The site on this YlbF family regulator posed a problem of mixed chemistry. Its helices set small alanines and aromatic rings among acidic and basic side chains, so a binder had to cover nonpolar surface without stranding the charges around it.

Target sequence: MDGSDYDRPLDPVEVERRIRITADRIEDGVGKVKRANISAKDSERLYRLEKARIKDFYRGQGLSHADAETKATLETAEYLEERDHNQAAYEYARDYLYGLKDMLSSLQTQAKGLSAAYPMAGRGL

Starting minibinder: MSPGQRALNRELKDLMKQLIAVGELGPPGVFAETEAALRPRIQELYGLATPEAVEQARRSLAWAKRKSRRKEEALRRQ

Modelled complex:
């Protein structure tokens, strides 16, 4: 049985190397997703708190609930921008990590297929 | 809005997400490399996406640049 049926590497050593690299990238990505999530949550909290503070100020001045909400929204535009961008960073990092996990699963399936196709492959070359 | 227009707006937004993430989380220098690599497509999309999507993308890019500069400056002071 030879790899000529598939335009793919049949070298189990190369597949195992790619598994290791991908696993290392997954480990790194977990840390980045964690940091991005913390930043997104922190900026969400700050946005909510500042908006509530400003809304309360305007309610105390006699504005209706709806009018106070509108003013608070306009006056927290920078907090909203920070929140939205931190959320975007988290979403990208999360999606990147999912892609790496999918790649690892595919590589592991290939490794399994090579072992079945090459019973002696574990002996090297 | 047509499906084609929605796809162009989505692509521009996705490129900005990538730049934001790289600027926040990537190693030093990677933001500049990524921005330069994406610049031709971003410029093309500026002509194709809706004005609203383009304005949002410009704001996101400016934000990502500021974040990247602040991170690199902080690292140099160590």
């Amino acid at each position: 049985m030879d790899g000529s049926d598939y335009d793919r590497p049949l070298d189990p050593v190369e597949v195992e190397r790619r598994i290791r690299i991908t696993a290392d990238r997954i480990e790194d990505g977990v840390g980045k997703v964690k940091r991005a999530n913390i930043s997104a949550k922190d900026s969400e909290r700050l946005y909510r708190l500042e908006k509530a503070r400003i809304k309360d100020f305007y309610r105390g001045q006699g504005l209706s609930h709806a009018d106070a909400e509108t003013k608070a929204t306009l006056e927290t535009a920078e907090y909203l921008e920070e929140r939205d961008h931190n959320q975007a960073a988290y979403e990208y990092a999360r999606d990147y990590l999912y892609g790496l996990k999918d790649m690892l699963s595919s590589l592991q399936t290939q490794a399994k297929g090579l072992s079945a196709a090459y019973p002696m492959a574990g002996r090297g070359l | 809005m047509s499906p084609g227009q929605r796809a162009l707006n989505r692509e521009l937004k996705d490129l900005m997400k990538q730049l934001i993430a790289v600027g926040e989380l990537g190693p030093p220098g990677v933001f500049a490399e990524t921005e330069a690599a994406l610049r031709p497509r971003i410029q093309e999309l500026y002509g194709l996406a809706t004005p609203e999507a383009v304005e949002q993308a410009r704001r996101s890019l400016a934000w990502a640049k500021r974040k990247s500069r602040r991170k690199e400056e902080a690292l140099r002071r160590q």

All structures were computed, and each effect came from comparing predicted interfaces, with nothing measured. Each candidate was made by mutating the incumbent, the best binder so far. The first incumbent, the starting design, could not be placed reliably on the target.

## Candidate 1

The binder was changed by A21→S/S60→E, and predicted binding was impaired. Helix 1 gained a hydroxyl and helix 3 a negative charge. Neither design had a dependable pose, and the two effects could not be separated.

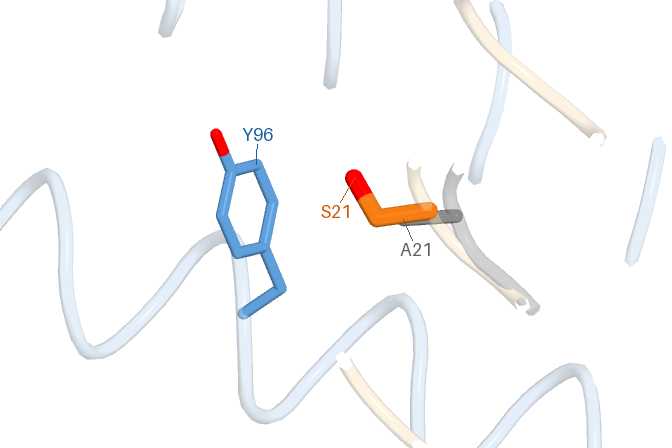
A21→S near target Y96, with the old binder laid onto the new pose, the old side chain gray, the new one orange and target residues blue. Throughout, dashed lines are the polar contacts of just the one model drawn; the text counts only contacts that most of the models share.

## Candidate 2

For K17→I, the computed verdict was destabilizing for binding. A flexible, positively charged side chain in helix 1 became a branched hydrocarbon. The charge may have mattered, but the binder's placement was too uncertain to identify a partner.

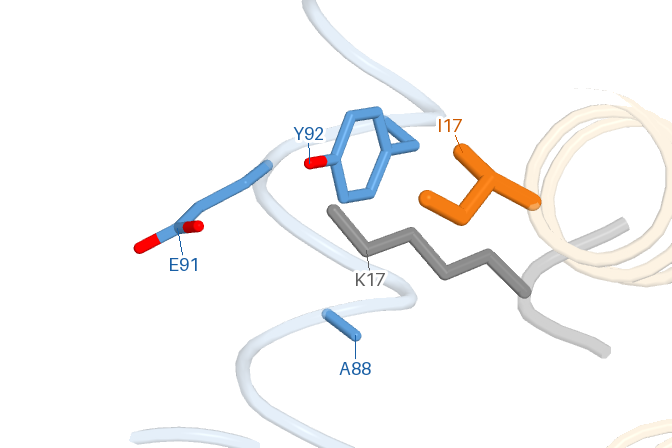
K17→I with target A88, E91 and Y92.

## Candidate 3

Predicted affinity for L25→S was compromised. Serine removed most of the hydrophobic bulk at this helix 1 position. A loss of packing was plausible, although neither version docked clearly enough to show it.

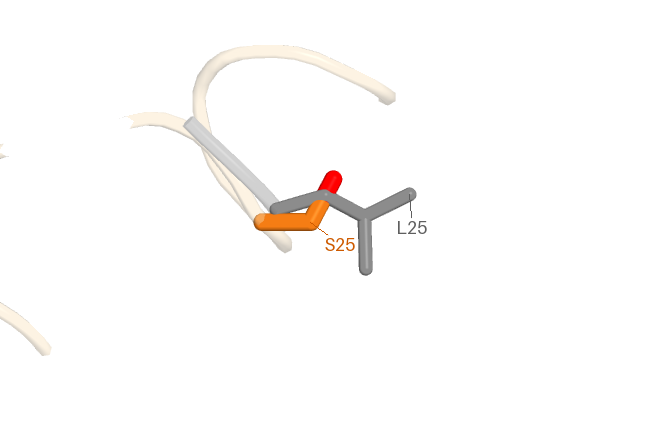
L25→S, with the old binder laid onto the new pose and no target residue close enough to draw.

## Candidate 4

The thing to know about Q18→M/I20→V was that it weakened the modelled interaction. Helix 1 lost a hydrogen-bonding amide at one position and a little nonpolar bulk at the other. No trustworthy contacts showed which loss mattered.

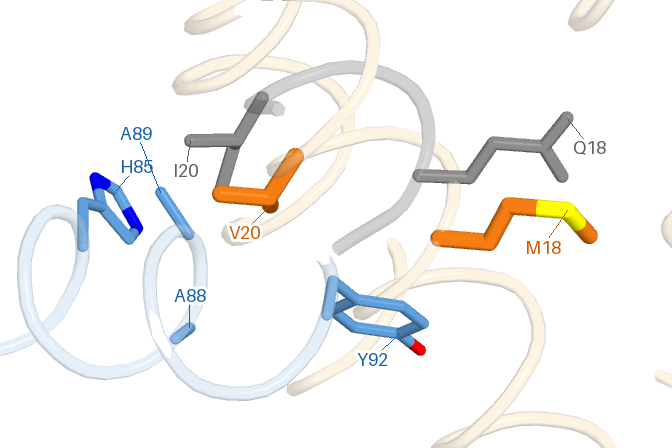
Q18→M/I20→V with target H85, A88, A89 and Y92.

## Candidate 5

The binder received W63→L/K67→Y, and what followed was poorer predicted binding. Helix 3 gave up an indole ring and a positive charge while gaining a leucine and a phenol. The pose remained unresolved, and neither mutation could be blamed alone.

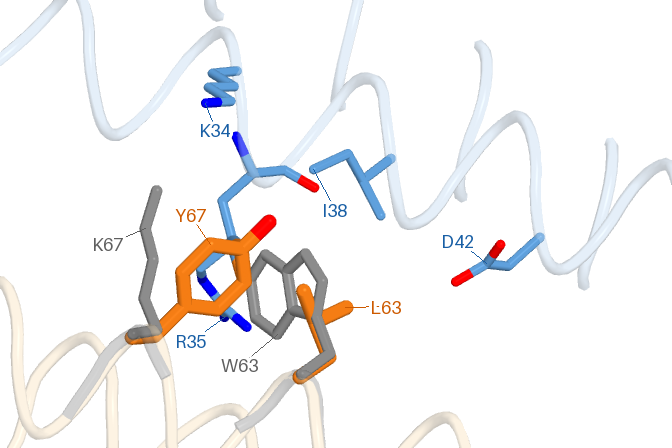
W63→L/K67→Y near target K34, R35, I38 and D42, with the old binder laid onto the new pose.

## Candidate 6

The change was S60→R, and the prediction was a less stable complex. A small hydroxyl side chain in helix 3 became long and cationic. There was no settled geometry to explain the decline.

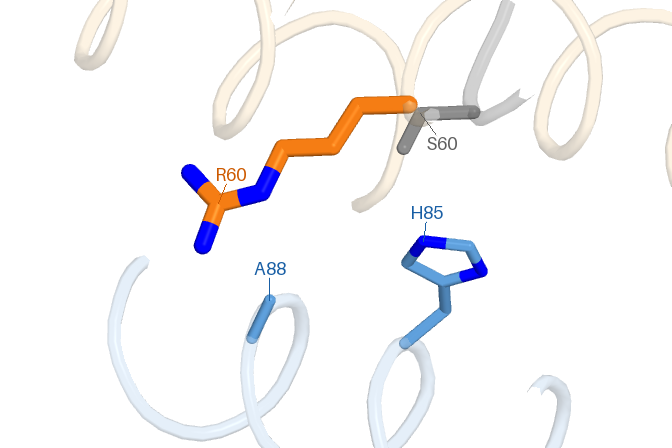
S60→R with target H85 and A88.

## Candidate 7

With I20→V/R59→P, expected affinity fell. Proline lacks the backbone NH that a helix uses for hydrogen bonding, so it may have disturbed helix 3. However, the shorter side chain in helix 1 could also have contributed, and the docking stayed ambiguous.

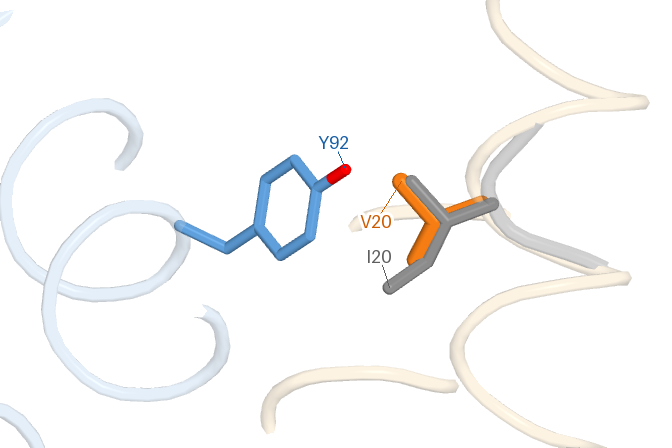
I20→V near target Y92, with the old binder laid onto the new pose.

## Candidate 8

The main finding for S60→Y was a weaker predicted interaction, again without a reliable pose. Acidic, basic and aromatic replacements had now all appeared in poorer candidates, the first alongside another mutation. All were larger than serine, which suggested limited room at this helix 3 position.

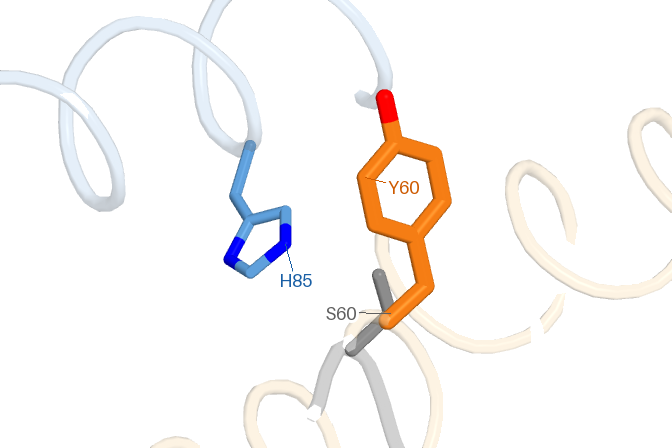
S60→Y with target H85.

## Candidate 9

Helix 1 was changed by K17→L, and modelled binding suffered. Contacts could not be assigned. Leucine suits a helix better than isoleucine does, yet both fared worse than lysine, pointing toward the missing charge as a shared cause.

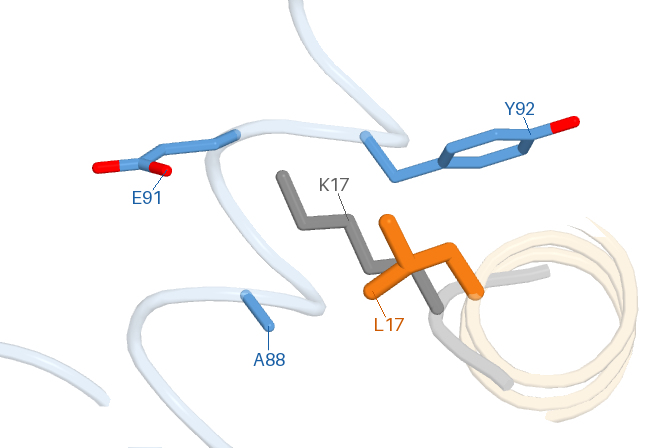
K17→L with target A88, E91 and Y92.

## Candidate 10

The verdict on A21→V was a predicted destabilization of binding. Valine added bulk and branching close to the backbone of helix 1. Crowding or a less favorable helix could have been responsible, but the uncertain pose left this open.

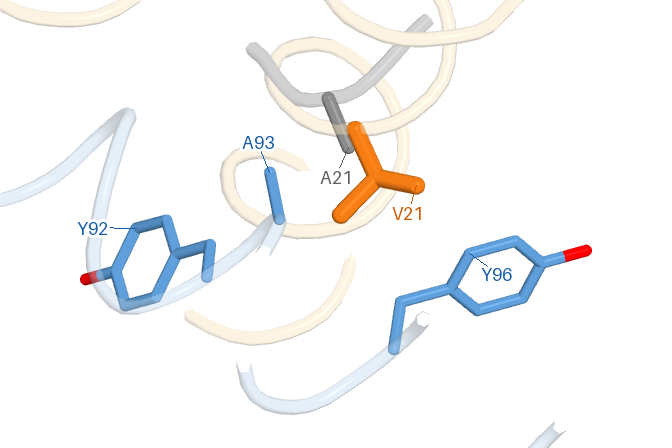
A21→V near target Y92, A93 and Y96, with the old binder laid onto the new pose.

## Candidate 11

Predicted affinity for S68→V was greatly improved. The binder now took a defined pose, with its I20 against target Y92, its E24 against target A89, and its L25 joined to target K32 by a backbone hydrogen bond.

V68 itself, in helix 3, made no consistent contact with the target, so direct contacts did not explain the gain. A more hydrophobic side chain may have helped the binder's own helices pack together. This candidate became the incumbent.

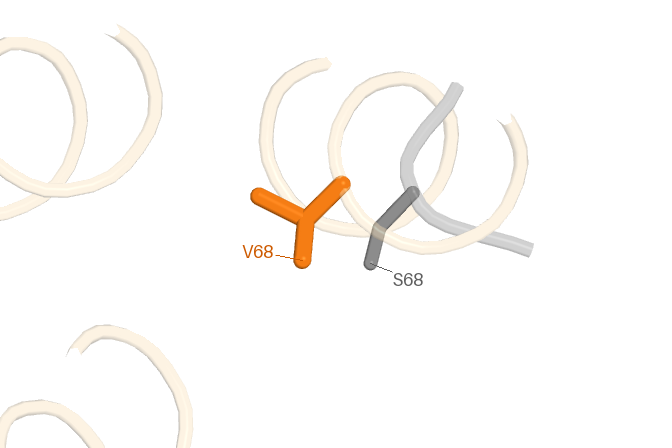
S68→V, with no target residue close enough to draw.

## Candidate 12

The thing to know about G26→D/A37→R was that it greatly strengthened the modelled interaction. In the binder's loop, G26 had only grazed target K32, whereas D26 offered that lysine a carboxylate and formed a salt bridge. Position 37 in helix 2 had no lasting target contact before or after.

The pose also shifted. Binder K17 gained a salt bridge to target E91, binder Q18 settled against target Y92, and binder I20 left that ring for target H85. Binder E24 lost its packing with target A89, and binder L25 its backbone hydrogen bond to target K32. D26 seemed the likelier driver, but this pair did not isolate it. Both mutations joined V68 in the incumbent.

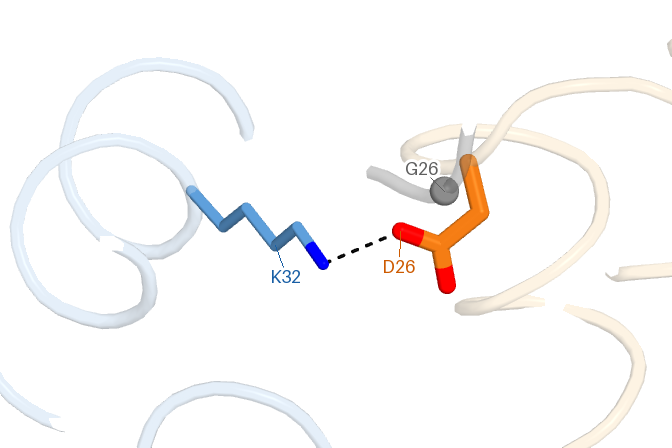
G26→D near target K32, with the old binder laid onto the new pose.

## Candidate 13

The binder was changed by A21→I/W63→E, and predicted binding was severely impaired. In the incumbent, A21 of helix 1 nestled against target A89 and Y92. W63 of helix 3 lay across target E81, E82 and H85 and hydrogen-bonded to E82.

The candidate no longer had a reliable pose. Isoleucine may have crowded a close fit, while glutamate would have put negative charge beside two target acids and removed a broad packing surface. Either could have accounted for the loss.

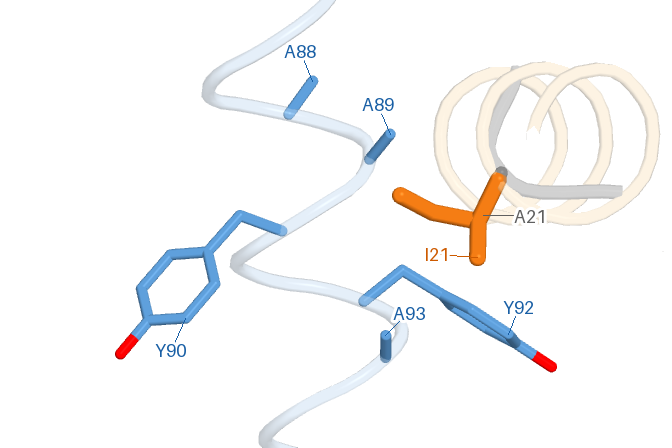
A21→I near target A88, A89, Y90, Y92 and A93, with the candidate laid onto the earlier design's pose.

## Candidate 14

For D26→K, the computed verdict was strongly destabilizing for binding. The loop aspartate had paired with target K32, and with its charge reversed the binder could no longer be placed with confidence. Losing the salt bridge, perhaps with repulsion between the two lysines, was the likely cause.

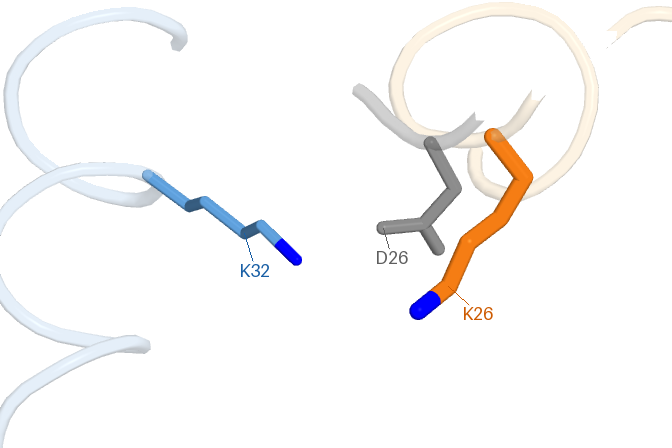
D26→K with target K32.

## Candidate 15

Expected affinity for R59→L was reduced. R59 in helix 3 had formed a salt bridge with target E81, whereas leucine found no steady partner. This acidic part of the target appeared to reward a complementary charge that a hydrocarbon could not supply.

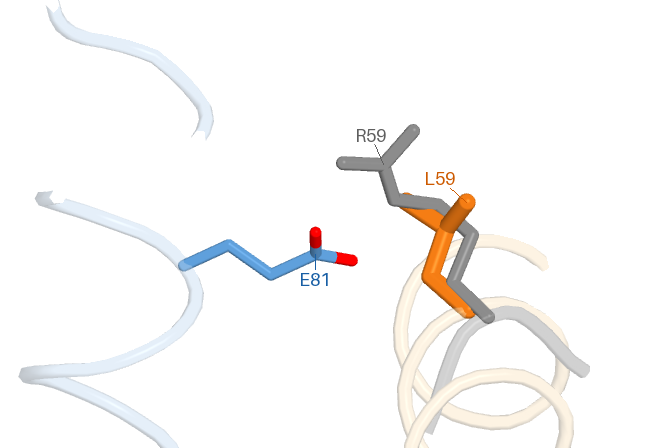
R59→L with target E81.

## Candidate 16

The point about G29→A/E35→Y was that it left the predicted interaction about the same. Neither helix 2 position engaged the target consistently, before or after mutation, which fitted the neutral result. The pair was not carried forward.

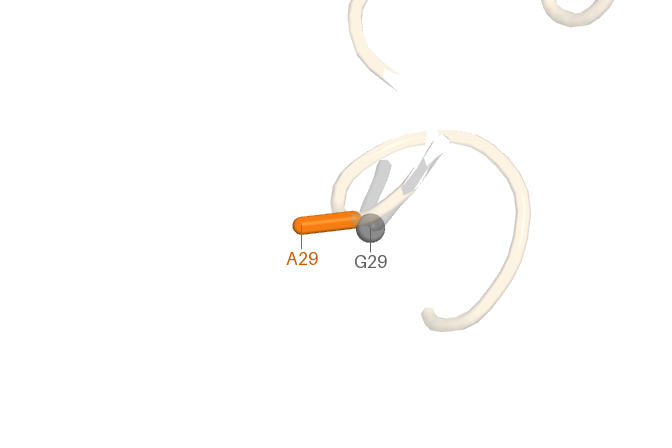
G29→A, with no target residue close enough to draw.

## Candidate 17

Helix 3 was changed by R70→E, and predicted binding was enhanced. Neither side chain held a target contact, but nearby residues rearranged. Binder W63 traded packing against target E81 for target N86, and binder R66 moved its salt bridge from target E81 to E82.

E70 sat about one helical turn from binder R66 and K67. It may have eased repulsion in this very basic stretch and helped orient the contacting side chains. The mutation was kept in the incumbent.

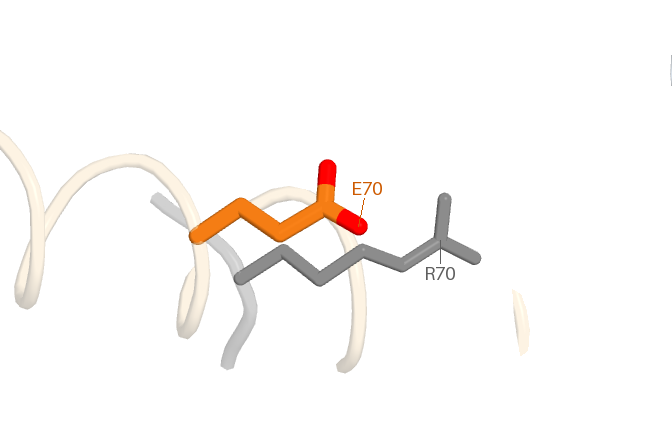
R70→E, with no target residue close enough to draw.

## Candidate 18

The change was Q18→H/W63→Y, and the predicted verdict was a much less stable complex. In helix 1, H18 kept glutamine's packing and hydrogen bond with target Y92. In helix 3, Y63 still lay against target E82 and H85 and hydrogen-bonded to E82, but its contact with target N86 changed from packing to a hydrogen bond.

Farther away, binder E24 lost its hydrogen bond to target S39, and binder L25 its backbone hydrogen bond to target R35. The new rings may have nudged the end of helix 1 out of position, although neither mutation was tested alone. The incumbent was retained.

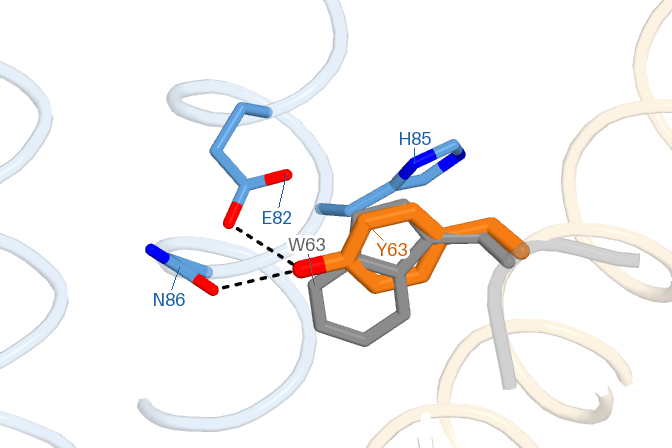
W63→Y with target E82, H85 and N86.

## What the predictions favored

The best design was candidate 17, carrying G26→D/A37→R/S68→V/R70→E. It had a confidently modelled interface and far better predicted binding than the start.

Final sequence: MSPGQRALNRELKDLMKQLIAVGELDPPGVFAETEARLRPRIQELYGLATPEAVEQARRSLAWAKRKVREKEEALRRQ

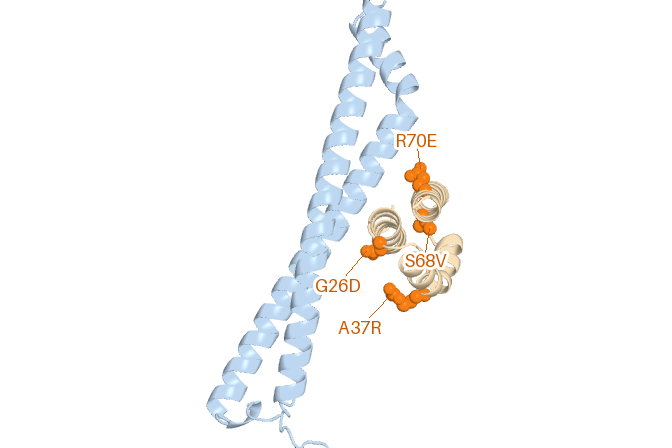
The whole final complex, with the target pale blue, the binder pale orange and the side chains that differ from the start as orange spheres.

The predictions favored a closely fitted nonpolar patch on binder helix 1. There, I20 covered target H85 and A89, the small A21 met target A89 and Y92, and L25 rested on target K32 and A36 while making a backbone hydrogen bond to target R35. Binder Q18 and E24 added hydrogen bonds to target Y92 and S39, respectively. Binder K17 packed against target A88 and Y92 while pairing with target E91, a dual role that may explain why purely hydrophobic replacements fared worse.

On helix 3, the favored residues were a small S60, hydrogen-bonded to target H85, and a broad W63 spanning target E82, H85 and N86. Complementary charges completed the interface: binder R59 faced target E81, binder R66 and K67 faced target E82, and D26 in the binder's loop faced target K32. Binder V68 and E70 apparently helped indirectly, so positions outside the interface also deserved attention.

The predictions argued against enlarging binder positions 21 and 60, shrinking 25 to a polar residue, removing the positive charge at 17 or 59, and placing one at 26. Replacing binder W63 also looked risky, although it was only ever changed alongside another mutation.